User: An arginine on a target loop lies against the second helix of this 77-residue minibinder. The target is RutF, an NADH-FMN oxidoreductase of the flavin reductase family from Hyphomicrobiales, possibly just one domain of it.

Target: MDQTAAAAIDPKLFRNVMSRFASGVTVVAVQTENGVRAMTANAFLSGSLNPPLTVVSVAKRAHMHPVLSEAKTYSISFLAREQEDLSNLFAGRKVEGAKAEFFDFHGAPALEGALAHIALTPHDVHECGDHSLFLGEVRGMQAKGGTPLLYYASAYHHLATEPESTTHKVANFW

Starting binder: MTEEELRARARRILEEGIRLELANSFGAGRVEAVEDALGEEAADAFLDAQDVPASEQEGRYDRLVDFLLDALRRRQQ

Co-folded model of the target and the binder:
């Protein structure tokens, strides 16, 4: 029995529509025997308070998928506005001179300088089409001051907050 | 095709994949771009080649370009 044509959404339309849901940007990181593995991701949501769970959606064909599938701990770091270069680095773009530093945070490698850190242990993994949903139970979390790196319409953005006495270097991303 | 042209082609494949990944936030665009350009066997090998430590991440882009260049050379023969 075949799937109906009603499920045949244009991939370009799908991406365009989903890009309108503004988000922060995260880096997911795992300590392995051969060093830290990390990937930029924005398919993140809080899942539950009791128990405290997060969800990250990762493509089955992403290099981090097998790494997360075998992880005993992992972290999610919410990027600060100043960390666009690190976002690009862990998304696989060529970036000169980007320096990523990780520190141990409740047994997971957390990215230095981020707005917030969440340390996780695997709770469950669910298939989600061409992705898996990785549910993690929170083992530690912290937040720092600063403003987030934002992602909207396939571009990076920054928060304009009240009562912001803005510095005005560059308002756009060229 | 010259070496310079093959390298430019390798970069375009990689950049298209990265653009797709960032645009949809779901993380498989590079492997798909390689599969579209070079077929399933190359895409599978490319997936394996992406797995590097964070400390080596800055060099990964150039190594993946070299990987794709090598694959393009083989198809030219």
């Amino acid at each position: 029995m075949d799937q109906t044509a009603a499920a045949a959404i244009d991939p370009k339309l799908f991406r365009n529509v989903m890009s309108r849901f503004a988000s922060g940007v995260t880096v997911v990181a795992v300590q392995t025997e051969n060093g830290v593995r990390a990937m930029t991701a924005n398919a993140f949501l809080s899942g539950s308070l009791n128990p405290p769970l997060t969800v990250v959606s990762v493509a089955k064909r992403a290099h981090m998928h097998p790494v997360l599938s075998e992880a005993k701990t992992y972290s999610i770091s919410f990027l600060a506005r100043e960390q666009e270069d690190l976002s690009n680095l862990f998304a696989g773009r060529k970036v000169e001179g980007a320096k990523a530093e990780f520190f141990d945070f409740h047994g997971a490698p957390a990215l230095e300088g981020a707005l917030a850190h969440i340390a996780l242990t695997p709770h469950d993994v669910h298939e989600c089409g061409d992705h898996s949903l990785f549910l993690g139970e929170v083992r530690g979390m912290q937040a720092k001051g600063g403003t987030p790196l934002l992602y909207y319409a396939s571009a990076y953005h920054h928060l304009a907050t009240e009562p912001e006495s803005t510095t005005h270097k560059v308002a756009n991303f060229w | 095709m010259t070496e310079e042209e093959l390298r430019a082609r390798a970069r375009r494949i990689l950049e298209e994949g990265i653009r797709l990944e960032l645009a949809n936030s779901f993380g498989a665009g590079r492997v798909e771009a390689v599969e579209d350009a070079l077929g399933e066997e190359a895409a599978d090998a490319f997936l394996d080649a992406q797995d590097v430590p964070a400390s080596e991440q800055e060099g990964r882009y150039d190594r993946l370009v070299d990987f794709l260049l090598d694959a393009l050379r083989r198809r030219q023969q």

Model: That is the target's Arg61, which pairs with binder Glu35. Nothing here is measured in a lab: the structures are computed, and each effect is judged from a model's assessment of the interface.

User: Binder Gly27 grazes target Ala59 and Ala62, and Val52 grazes target Val36 and Arg37. Is it true that Gly27 to Val with Val52 to Trp would leave predicted binding unaffected?

Model: No, predicted binding drops sharply, and the starting design stays. The model cannot place the binder reliably, so contacts offer no explanation. Either loop may lack room for the added bulk.

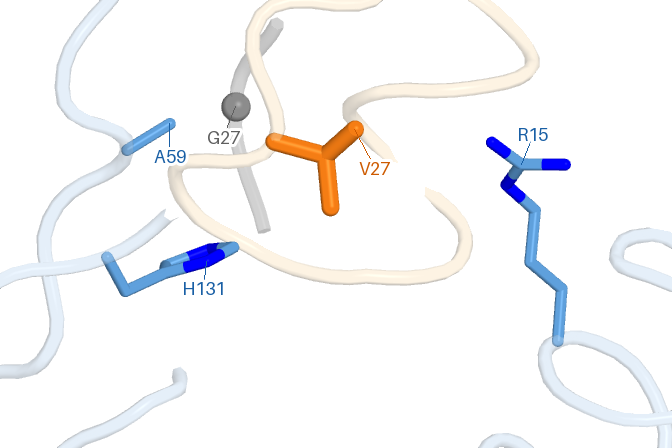
Gly27 to Val near target Arg15, Ala59 and His131, with old side chains gray, new ones orange and target residues blue. Throughout, dashed lines are the polar contacts of just the one model drawn; a bond that most other predictions lack is treated as absent in the text.

User: Binder Arg30 hydrogen-bonds to the target's Ala91 backbone, while Glu32 brushes target Arg15 and Arg61. Relative to the running best, would Arg30 to Gln with Glu32 to Asp be expected to raise or lower binding?

Model: Raise it, the model predicts, so both mutations carry forward. Gln30 keeps the hydrogen bond, Asp32 forms a salt bridge with target Arg61, and binder Arg60 bonds to target His63. Shedding positive charge may suit this arginine-rich surface.

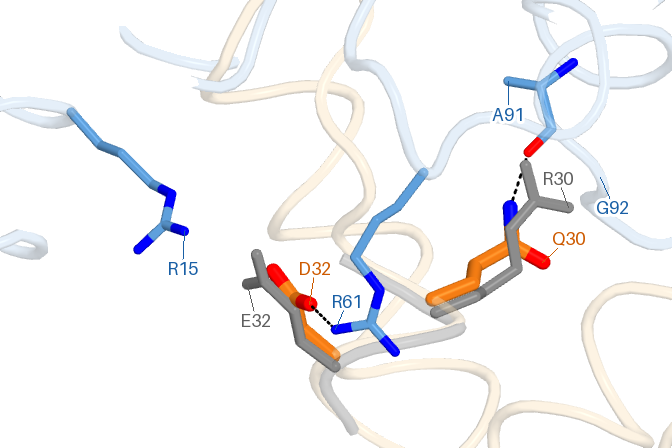
Arg30 to Gln and Glu32 to Asp with target Arg15, Arg61 and Ala91.

User: Binder Asp32 has that salt bridge, and Gln57 rests on target Leu89 and Phe90, bonding to the Leu89 backbone. Could you check whether Asp32 to Glu with Gln57 to Glu is predicted to make a stronger partner?

Model: No, an equivalent one by prediction, and neither is kept. Glu32 pairs with target Arg15 instead. Glu57 retains the packing without the hydrogen bond, which suggests that bond is dispensable.

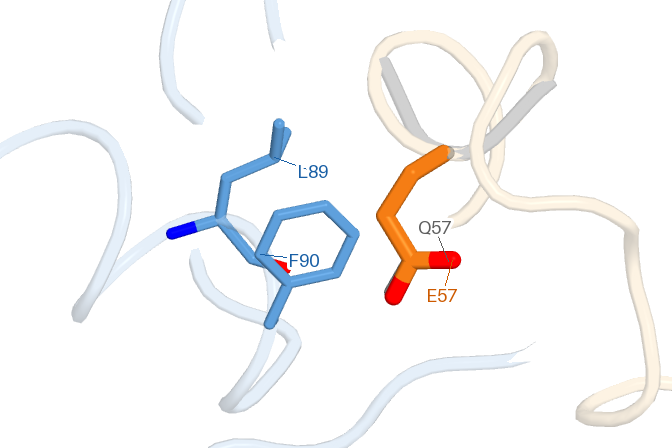
Gln57 to Glu beside target Leu89 and Phe90.

User: Binder Phe26 touches target Ala43 and bonds backbone to backbone with Ala59. Binder Ala54 bonds likewise with target Val36 and nestles against Val36, Phe90 and Phe102. Briefly: Phe26 to Asn, Ala54 to Asp, and predicted binding?

Model: They impair it in the model and are dropped. Asn26 adds a bond to the target's Ser57 backbone, but Asp54 abandons its old contacts for a salt bridge with target Arg37. A charge probably fits that hydrophobic patch poorly.

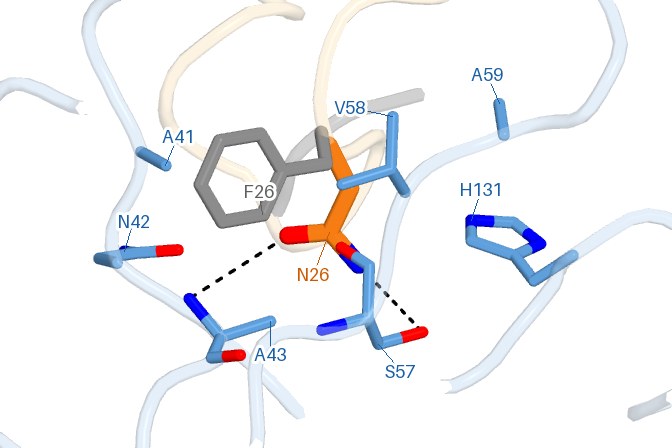
Phe26 to Asn among target Ala43, Ser57, Ala59 and His131.

User: Binder Asn24 lies against target Arg15, and Leu47 against target His63. Is it true that Asn24 to Phe with Leu47 to Ile would leave modelled binding unchanged?

Model: No, predicted binding rises, making this the running best. Phe24 meets target Met18, and Ile47 reaches both Arg61 and His63. Binder Asp32 and Asp44 gain salt bridges with target Arg15 and Arg61, respectively. Better nonpolar packing may help, though neither mutation is tested alone.

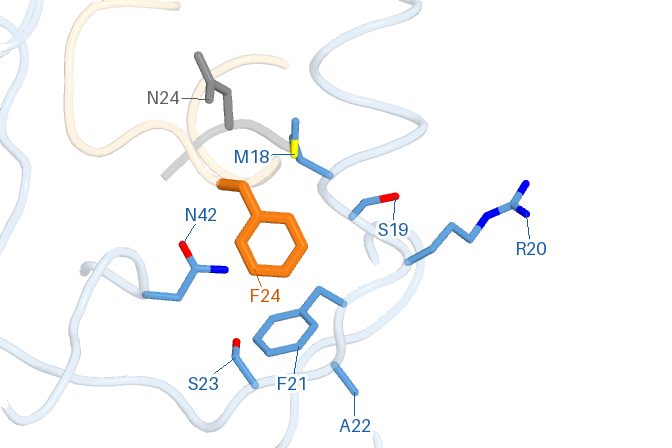
Asn24 to Phe near target Met18, Phe21 and Asn42.

User: Binder Ile18 sits on target Gly92 and Arg93, and Asp51 forms a salt bridge with target Arg37. Would Ile18 to Tyr with Asp51 to Gln be expected to raise or lower binding?

Model: Lower it, according to the prediction, so the running best stands. Tyr18 shifts onto target Ala91 and Arg93, while Gln51 turns toward target His63. Losing the charge pair is a plausible cost, as is fitting in a larger ring.

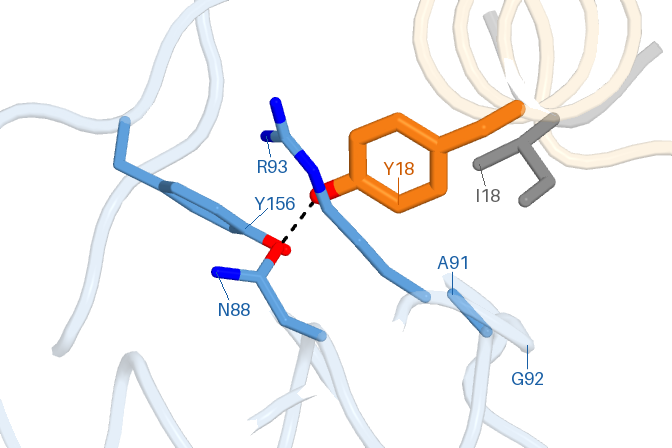
Ile18 to Tyr beside target Ala91, Gly92 and Arg93.

User: Binder Phe26 now lies among target residues including Met39, Ala43 and Val58, and Gln50 leans on target His63. Is Phe26 to Gly with Gln50 to Asn predicted to give a stronger partner?

Model: No, a weaker one is predicted, and it is set aside. Gly26 keeps only the backbone bond to target Ala59. The shorter Asn50 hardly reaches target His63, and binder Ile47 loses that histidine too. Either loss of packing could be responsible.

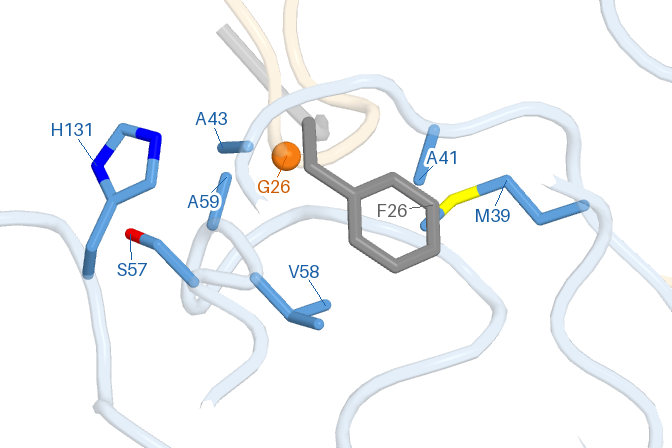
Phe26 to Gly with target Met39, Ala43, Val58 and Ala59.

User: Binder Phe24 touches target Met18, and Val52 skims target Val36 and Arg37. Briefly: Phe24 to Ser, Val52 to Ser, and computed binding?

Model: No effect is predicted, and the running best stays. Ser24 settles against target Arg15, and Ser52 remains peripheral. The ring at 24 seems inessential at this stage.

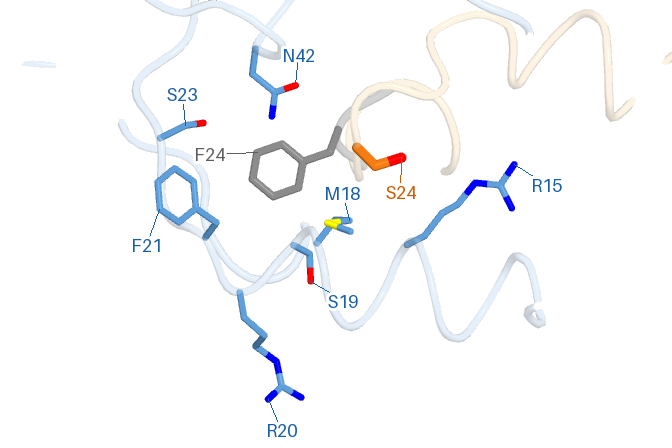
Phe24 to Ser near target Arg15 and Met18.

User: Binder Glu58 bonds to the target's Gly97 backbone, and binder Tyr61 lies along target Arg93 and Lys94. Is it true that Glu58 to Arg with Tyr61 to Met would leave predicted binding unaffected?

Model: No, computed binding falls steeply, and both are discarded. Arg58 trades the hydrogen bond for contact with target Leu89, and Met61 holds only Lys94. This basic loop probably disfavors another positive charge and prefers a broad ring against its long side chains.

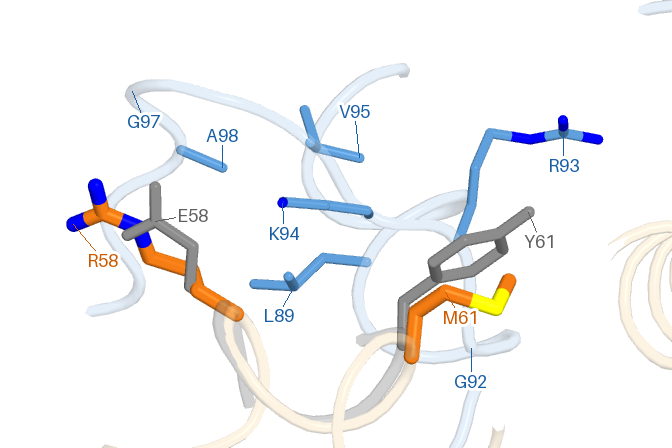
Glu58 to Arg and Tyr61 to Met with target Leu89, Arg93, Lys94 and Gly97.

User: Binder Phe26 still packs around target Met39 and Val58, and Gln57 still contacts target Leu89 and Phe90. Would Phe26 to Gly with Gln57 to Ala be predicted to raise or lower binding?

Model: Raise it, by prediction, and this becomes the running best. Gly26 retains the bond to target Ala59, and Ala57 keeps the nonpolar packing without its hydrogen bond. Since Gly26 appears in both a losing and a winning round, its companion seems to matter: Asn50 may hurt, Ala57 may help, or both.

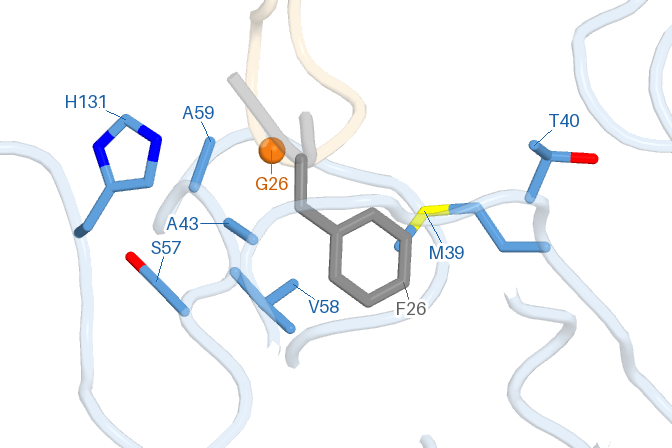
Phe26 to Gly near target Met39, Ser57, Ala59 and His131.

User: Binder Gly26 has just that backbone bond, and Val31 rests on target Arg61. Could you check whether Gly26 to Ala with Val31 to Phe is expected to make a stronger partner?

Model: No, a far weaker one in the model, so neither stays. Ala26 adds contact with target Val58, and Phe31 still touches Arg61, but binder Ile47 loses that arginine. Since position 26 has accommodated phenylalanine, crowding at 31 is the likelier cause, though unproven.

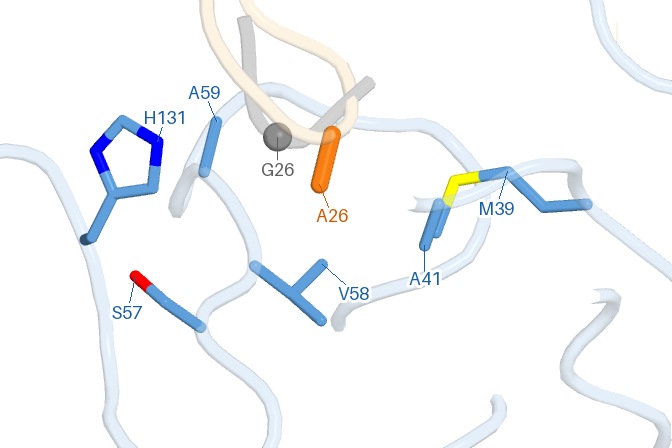
Gly26 to Ala beside target Val58 and Ala59.

User: Binder Glu21 scarcely meets target Ala91. Phe24 now packs against target Phe14 and Ala43 and bonds through its backbone to Arg15. Briefly: Glu21 to Met, Phe24 to Tyr, and modelled binding?

Model: They are predicted to impair it and are not kept. Met21 packs against target Ala91, while binder Gln30 loses its bond there. Tyr24 bonds to target His131 but gives up Ala43 and the Arg15 backbone link. The new contacts may not repay those displaced.

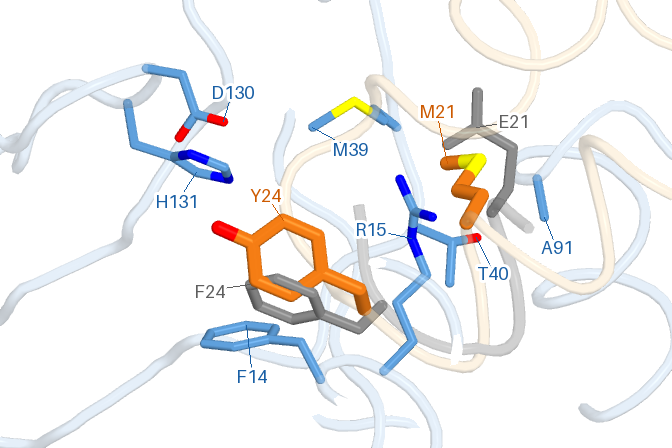
Glu21 to Met and Phe24 to Tyr with target Phe14, Arg15, Ala91 and His131.

User: Binder Ala28 lightly touches target Ala59 and Ala62, and Asp44 pairs with target Arg61. Is it true that Ala28 to Leu with Asp44 to Gln would leave predicted binding as it is?

Model: No, modelled binding drops, and the running best holds. Leu28 packs against target Ala59, but Gln44 finds no lasting partner, and binder Ser25 and Gln30 lose hydrogen bonds. Removing an acid beside target Arg61 probably contributes.

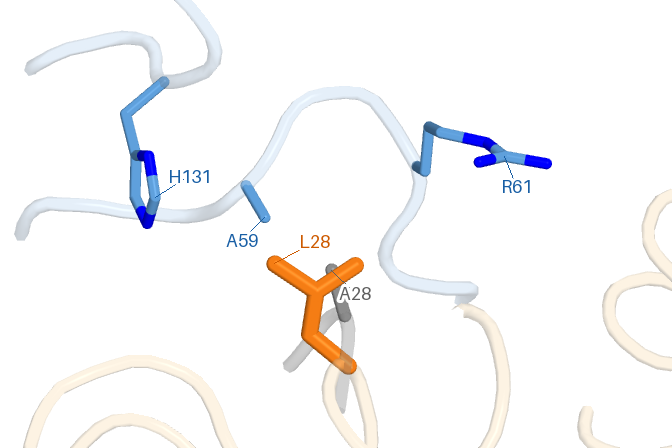
Ala28 to Leu near target Ala59, Arg61 and His131.

User: Binder Gln50 touches target His63, and Ala54 sits against target Val36, Phe90 and Phe102. Would Gln50 to Leu with Ala54 to Ile be expected to raise or lower binding?

Model: Lower it greatly, the model predicts, so both are dropped. Each keeps its partners, yet the whole binder shifts, pulling its Ile18 off target Gly92 and its Phe24 off target Phe14. Isoleucine may be too large for the patch, although Leu50 could share the blame.

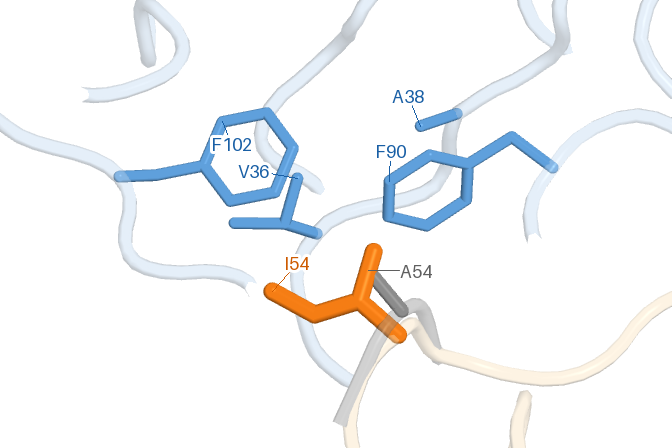
Ala54 to Ile against target Val36, Phe90 and Phe102.

User: Binder Ala23 contacts target Arg15, and Pro53 contacts target Arg37. Is Ala23 to Ser with Pro53 to Met predicted to give a stronger partner?

Model: No, a weaker one is expected, and the running best stays. Ser23 adds a hydrogen bond to target Tyr151, but Met53 moves to target Asn34 and Gly35, and binder Asp51 loses its packing against Arg37. Proline's rigidity may hold this loop in place.

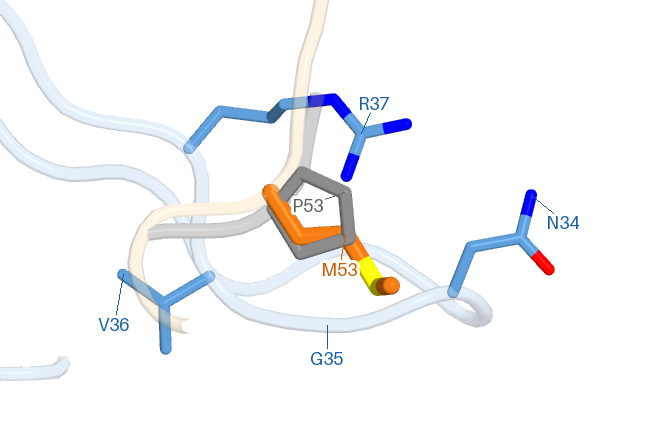
Pro53 to Met with target Asn34, Gly35 and Arg37.

User: Which design is best overall, and what does this target want?

Model: The design from round ten, which carries Asn24 to Phe, Phe26 to Gly, Arg30 to Gln, Glu32 to Asp, Leu47 to Ile and Gln57 to Ala. It has a confidently modelled interface and far better predicted binding than the start.

Final binder: MTEEELRARARRILEEGIRLELAFSGGAGQVDAVEDALGEEAADAFIDAQDVPASEAEGRYDRLVDFLLDALRRRQQ

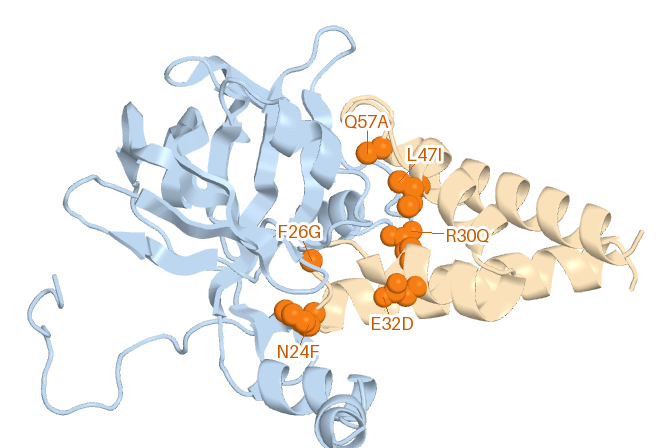
The final complex, with the target pale blue, the binder pale orange and side chains that differ from the start as orange spheres.

Model: The predictions favor acids facing the target's basic residues: binder Glu35 and Asp44 at Arg61, Asp51 at Arg37, Glu15 at Arg93 and Asp62 at Lys94. They favor small binder side chains, Ala54 and Ala57, on the hydrophobic patch around target Phe90, and moderate nonpolar ones, Val31 and Ile47, against target Arg61.

Binder Tyr61 and Glu58 supply a ring and a hydrogen-bond acceptor for the target loop from Arg93 to Gly97, while binder Gln50 reaches target His63. Binder position 26 bonds to target Ala59 through its backbone and can do without a side chain.

Because mutations come in pairs, the cautions are inferences. The predictions argue against bulk at binder positions 27, 31 and 54, charge at 54, neutralizing Asp44 or Asp51, a positive charge at 58, and replacing Pro53.